The target was a DUF2808 domain-containing protein from the marine cyanobacterium Prochlorococcus marinus. Its site was a surface of β-strands and adjoining loops, where aromatic side chains lay among polar and charged ones.

Target sequence: MEFQWDQNSGFRRLKWFQKENKNKFRNTIYFFFRPSDRNNELIKINLAIPKTFKSTLKKEKISLCKVRIGGFEDRTKCLKDIPADIEINTEESSLRSITFYPYSPIPSNKDSYAIVFKKIFNPKRSGLYQFHSYGQPKGKTVSSYLGSWTIRID

The starting design was a 64-residue minibinder: NPARRKMTEAEVAEFRARYEKQLAIFVAYLKEAAKAGKSPEQVKEDLEDFKAAFLIVLKQGMPN

In silico complex, binder last:
């Protein structure tokens, strides 16, 4: 068991869901963190935005929630909003990252959580957009890589 | 930058470990991208974004 292939040292693909993949259309995107995607309580989460993802993201359209990941019978939805301070980082007038500071640590339990972009407009350029996530474990100074989402806009 | 206090030995060790881990993650991404047949352009775009993401996280972890 302890020698199972520990994916924490490599590039990891995280689960996501979006309501609309058409370029320029309004979309809602869920960036999931499943129980297997984290090993520690998290006091901070950073979401890196690809430079080519041309969308103006405002705090009011961005949230962190405890989520039910949809399946055959149920739709994906937020079960409970997670209160957090949200910091938007811009470099050279380009949105490069969003940092979440939850008021209470995100627990290392069996629940799934999501960053949600609600009713944002998809970029004009069709293609693949790769987002990266880092999370700061409780008791550490520097965040750890959690994984990446590759999202297709058509 | 110029006003930041000097890091402790423990903090330096933590940052070094994160940097070394991140280099391994870049290597793992490159291997996966090669297997997936990603174009050099797509790989460059992904790596530039990944590097920028890591640098932001390092800066956030530096002492004030």
């Amino acid at each position: 068991m302890e020698f199972q292939w520990d994916q924490n040292s490599g590039f990891r693909r995280l689960k996501w869901f979006q309501k609309e993949n058409k370029n320029k259309f309004r979309n809602t995107i869920y960036f999931f963190f499943r129980p297997s995607d984290r090993n520690n309580e998290l006091i901070k989460i950073n979401l890196a935005i690809p430079k080519t993802f041309k969308s103006t993201l405002k705090k009011e359209k961005i949230s962190l929630c405890k989520v039910r990941i949809g399946g055959f019978e149920d739709r994906t939805k937020c079960l409970k909003d997670i209160p957090a301070d949200i910091e938007i980082n811009t470099e050279e007038s380009s949105l490069r990252s969003i940092t979440f500071y939850p008021y209470s640590p995100i627990p290392s339990n069996k629940d799934s959580y999501a960053i949600v972009f609600k009713k944002i407009f998809n970029p004009k350029r069709s293609g693949l957009y790769q987002f990266h996530s880092y999370g700061q474990p409780k008791g550490k100074t520097v965040s750890s890589y959690l994984g990446s989402w590759t999202i297709r806009i058509d | 930058n110029p006003a930041r206090r000097k890091m402790t030995e423990a903090e330096v060790a933590e940052f070094r470990a994160r940097y070394e881990k991140q280099l391994a993650i870049f290597v793992a991404y490159l291997k996966e991208a090669a297997k997936a047949g990603k174009s050099p352009e797509q790989v460059k775009e992904d790596l530039e974004d990944f590097k920028a993401a890591f640098l932001i996280v390092l800066k956030q972890g530096m002492p004030n």

All structures and effects described here were computed, and none was confirmed by experiment.

The binder initially met the site with two helices. The first ran from target Thr141 and Val142 to Gly10 and Phe11, while the second lay across target His132, Tyr134 and Tyr145. Each round made one swap in the working design, the best found up to that point, and was judged against it.

In round 1, p.Asp49Tyr was predicted to weaken binding greatly. On the binder's second helix, Asp49 had rested against target Pro50 and formed a hydrogen bond to the backbone of Lys51. The tyrosine variant could not be placed reliably on the target. A compact carboxylate probably suited this loop backbone better than a bulky ring, and the swap was discarded.

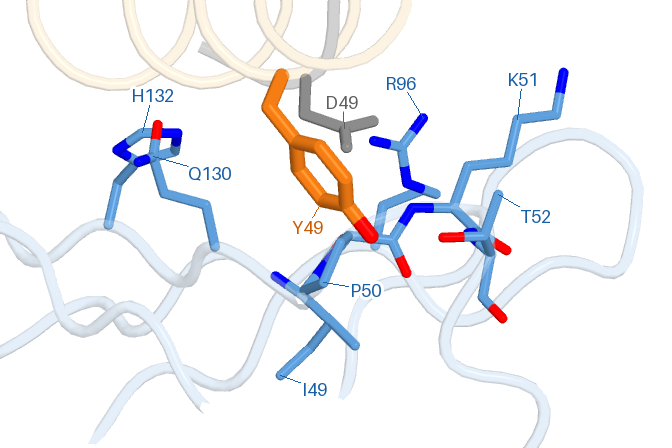
The p.Asp49Tyr variant is laid onto the earlier pose near target Pro50, Lys51 and Thr52, with the old side chain gray, the new one orange and target residues blue. Dashes in these pictures mark polar contacts in a single prediction; the text counts only contacts that most of the models share.

Round 2 tried p.Phe15Met, which left the modelled interaction about as strong as before. Both side chains reached from the first helix to target Val142, although neighbouring binder Glu14 lost its packing against target Thr141. A flexible nonpolar chain apparently served as well as a ring, but with no gain, Phe15 stayed.

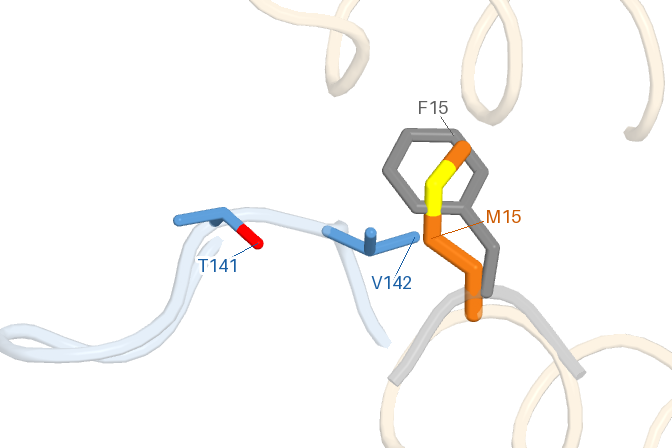
The p.Phe15Met swap is shown beside target Thr141 and Val142.

With p.Phe50His in round 3, the modelled interaction became far weaker. Binder Phe50, on the second helix, had nestled among the rings of target Phe11, His132 and Tyr145. Histidine gave no dependable bound arrangement, perhaps because its smaller, more polar ring filled this aromatic cluster poorly.

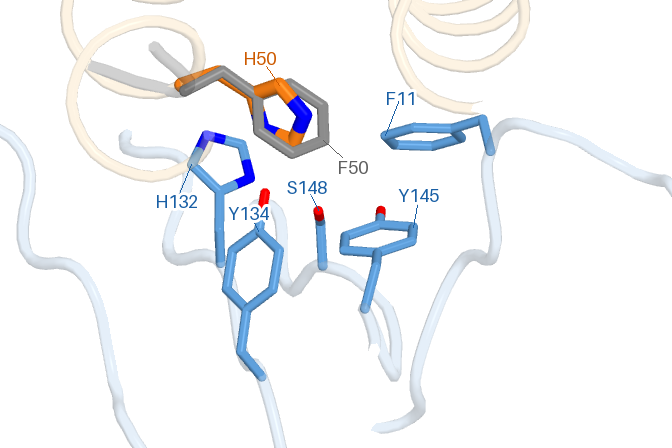
The p.Phe50His swap is shown with target Phe11, His132, Tyr134 and Tyr145.

The swap in round 4, p.Ala53Trp, was expected to reduce affinity sharply. One turn along the same helix, Ala53 had only grazed target Ala48, His132 and Tyr134. With tryptophan, the binder's position became uncertain. Those light contacts may have marked a close approach of helix to sheet, with no room for an indole.

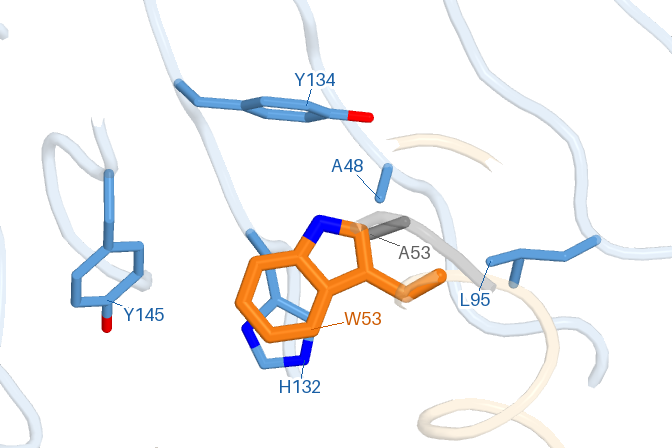
Target Ala48, His132 and Tyr134 are drawn around p.Ala53Trp.

Round 5 introduced p.Gln22His, and predicted binding weakened greatly. Gln22 on the first helix had made a hydrogen bond to target Tyr134, whereas the variant yielded no trustworthy complex. Histidine can also form hydrogen bonds, but its rigid ring may not have matched the reach and angle of the glutamine amide.

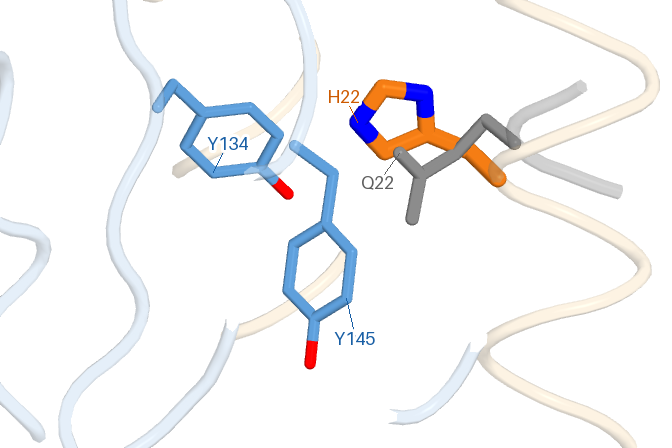
The p.Gln22His swap is shown beside target Tyr134 and Tyr145.

In round 6, p.Ile56Tyr made little difference to expected affinity. Ile56 on the second helix had brushed target Asn46 and Ser97, and tyrosine settled against target Asn89 instead. Meanwhile, binder Glu14 lost its hydrogen bonds to the backbone of target Thr141 and Val142. The gain and losses may have cancelled, and Ile56 was retained.

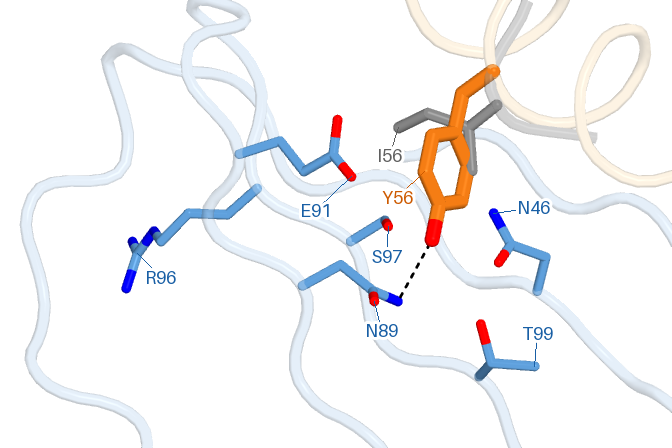
The p.Ile56Tyr swap is shown with target Asn46, Asn89 and Ser97.

Round 7 tested p.Phe50Tyr, which was predicted to weaken binding severely. The swap added only a hydroxyl to the ring lodged among target Phe11, His132 and Tyr145, yet no reliable placement emerged. Together with the histidine result, this suggested that the cluster accommodated polar groups poorly, since burying them costs their hydrogen bonds to water.

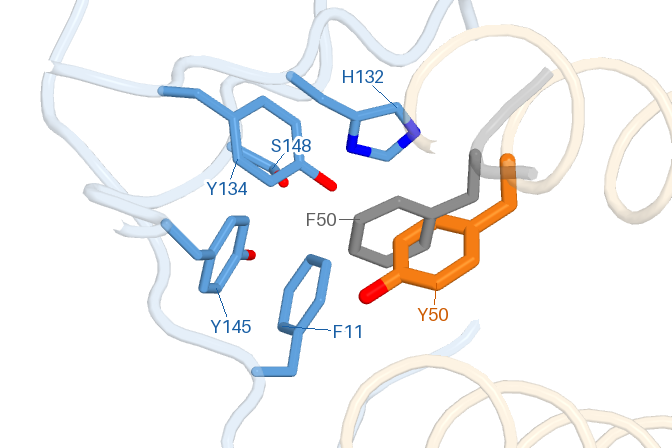
Target Phe11, His132, Tyr145 and Ser148 are drawn around p.Phe50Tyr.

In round 8, p.Val57Phe made the modelled interaction much weaker. Val57 on the second helix had fitted against target Asn46, Tyr134 and Ser143. The variant's contacts could not be assigned with confidence, but phenylalanine was plausibly too large for that space.

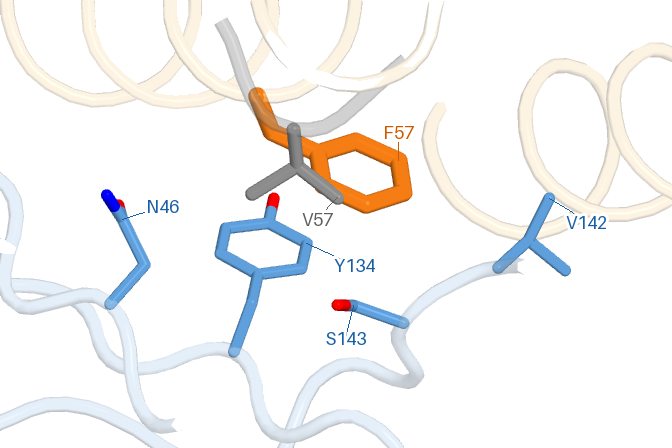
The p.Val57Phe swap is shown with target Asn46, Tyr134 and Ser143.

Round 9 tried p.Val57Ala, and expected affinity again fell steeply. Alanine kept the contact with target Tyr134 but no longer reached Asn46 or Ser143. Hydrogen bonds from binder Glu45 to target Thr52 and from binder Gln60 to target Lys44 also disappeared. With both a larger and a smaller residue disfavored, this position appeared to need roughly the volume of valine.

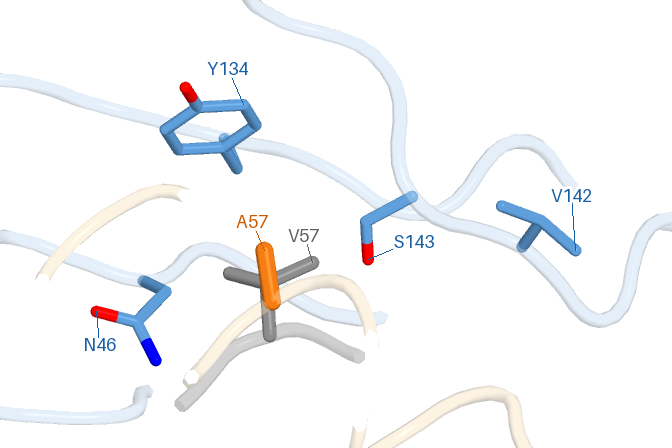
The p.Val57Ala swap is shown with target Asn46, Tyr134 and Ser143.

For p.Gln60Trp in round 10, the prediction was much weaker binding. Near the end of the second helix, Gln60 had formed hydrogen bonds to target Lys44 and Thr99. Tryptophan left the bound orientation unresolved, possibly because it brought bulk to a polar patch and lacked the amide oxygen that can accept a bond from lysine. The starting sequence was still the working design.

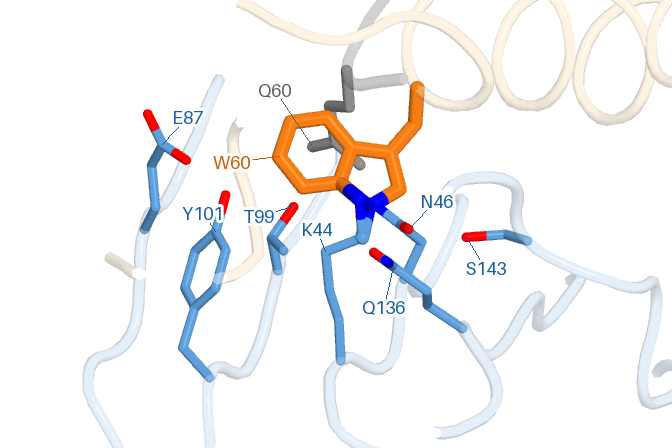
Target Lys44, Asn46, Thr99 and Tyr101 are drawn around p.Gln60Trp.

In round 11, p.Arg18Met was predicted to strengthen binding. Arg18 on the first helix had lain against target Val142 and Ser144, with hydrogen bonds to Ser144 and the Ser143 backbone. Methionine kept only the Val142 contact. Elsewhere, binder Glu14 gained packing against target Lys140 and binder Ile56 against target Ser97, while the losses included the salt bridge from binder Glu45 to target Arg125.

The contacts alone did not explain the gain. One possibility was that methionine covered the valine without the cost of partly burying a charge. Met18 entered the working design.

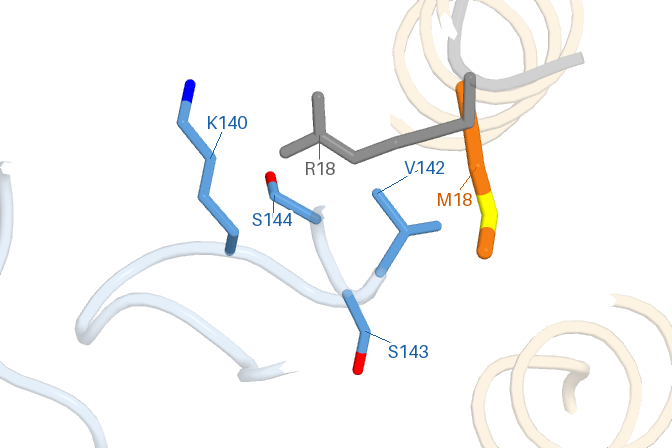
The p.Arg18Met swap is shown with target Lys140, Val142, Ser143 and Ser144.

Round 12 introduced p.Lys38Gln, and the modelled interaction grew stronger. In the loop between the helices, Lys38 had touched target Ser9 and hydrogen-bonded to its backbone. Glutamine merely skimmed target Leu128, but the binder as a whole shifted. Its Pro2 gained a backbone hydrogen bond to target Gln136, and its Ala3 met target Ile43 and Tyr101. In exchange, binder Glu14 and Met18 gave up some contacts with the target's Lys140 to Val142 stretch. The benefit probably came from this repositioning more than from glutamine's own contact. Gln38 was carried forward with Met18.

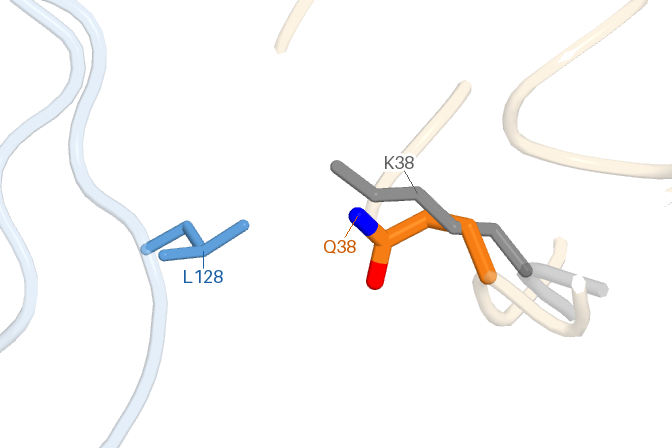
The p.Lys38Gln swap is shown near target Leu128, with the old binder laid onto the new pose.

With p.Ile56Asn in round 13, predicted binding was essentially unchanged. Binder Ile56 by then rested on target Leu95 and Ser97. Asparagine traded that packing for a hydrogen bond to the Leu95 backbone, while binder Gln60 lost one to target Asn46. As with tyrosine earlier, the position seemed to tolerate quite different chemistry. The swap was not kept.

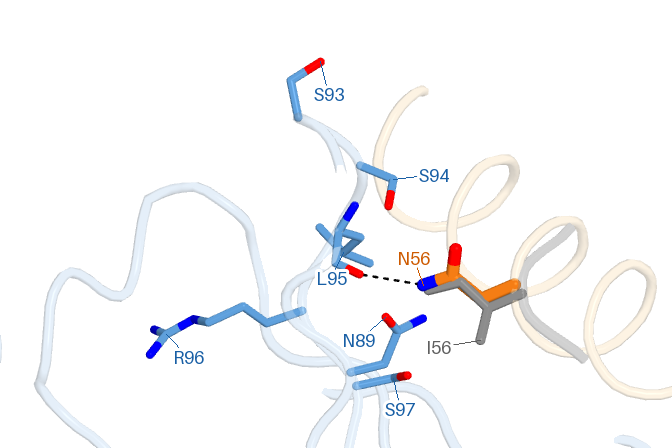
The p.Ile56Asn swap is shown with target Asn89, Leu95 and Ser97.

In round 14, p.Arg4Ser was expected to reduce affinity. In the binder's N-terminal loop, Arg4 had formed a salt bridge with target Glu87 and leaned on Tyr101. Serine made no lasting contact, and the binder shifted, losing the Pro2 and Ala3 contacts as its first helix gained others with target Thr141 and Val142. The long, charged side chain therefore appeared to anchor the N-terminus, and Arg4 stayed.

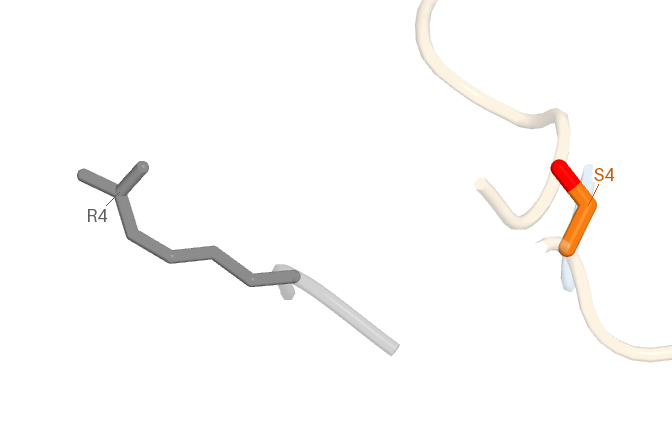
The p.Arg4Ser swap is shown with the old binder laid onto the new pose and no target residue near enough to draw.

Round 15 tested p.Phe54His, and the strength of the modelled interaction held about level. Phe54 on the second helix had packed against target Tyr134 at the start, but in the working design it made only glancing contact, as did histidine. A ring so lightly engaged probably mattered little, in contrast to binder Phe50. The working design kept Phe54.

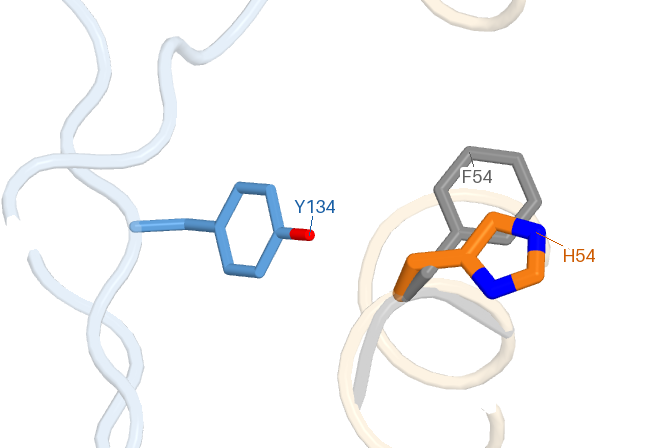
The p.Phe54His swap is shown beside target Tyr134.

In round 16, p.Glu11Asp had no appreciable effect on expected affinity. Glu11 on the first helix had lain against target Thr141 and Val142. The shorter aspartate preserved the charge and the Val142 contact, and replaced the Thr141 packing with a hydrogen bond. This apparently even trade was not adopted.

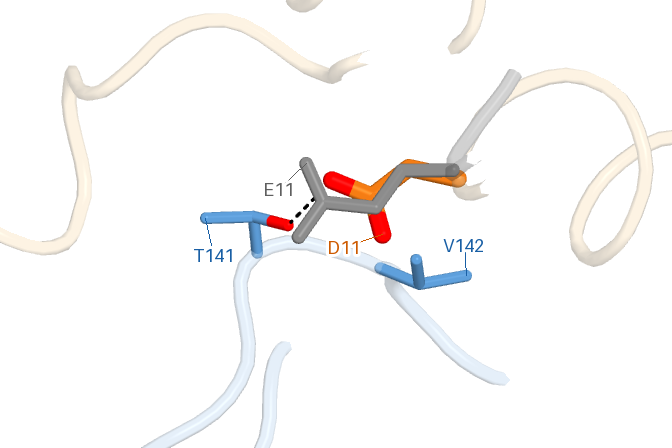
Target Thr141 and Val142 are drawn beside p.Glu11Asp.

The best design overall combined p.Arg18Met and p.Lys38Gln. Its interface was modelled with confidence, and it was predicted to bind more strongly than the starting design.

Final sequence: NPARRKMTEAEVAEFRAMYEKQLAIFVAYLKEAAKAGQSPEQVKEDLEDFKAAFLIVLKQGMPN

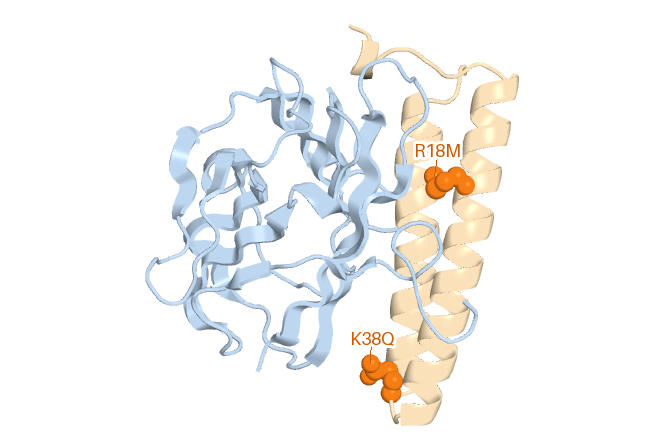
The final complex is shown with the target pale blue, the binder pale orange and the side chains from p.Arg18Met and p.Lys38Gln as orange spheres.

Taken together, the predictions favored a binder whose second helix fitted the target closely. That meant a nonpolar ring at position 50 against target His132 and Tyr145, a small residue at 53, and a valine-sized one at 57 against target Asn46 and Tyr134. Polar partners flanked this core, with binder Asp49 meeting the backbone of target Lys51 and binder Gln60 meeting target Lys44, Asn46 and Thr99.

Elsewhere on the binder, the predictions favored keeping Gln22, choosing methionine over arginine at 18 and glutamine over lysine at 38, and retaining Arg4 to pair with target Glu87. Binder positions 11, 15, 54 and 56 tolerated the alternatives tried. The changes to avoid, by the same predictions, were bulky aromatics at 49, 53, 57 or 60, polar rings at 50, histidine at 22, and shortened side chains at 4 or 57.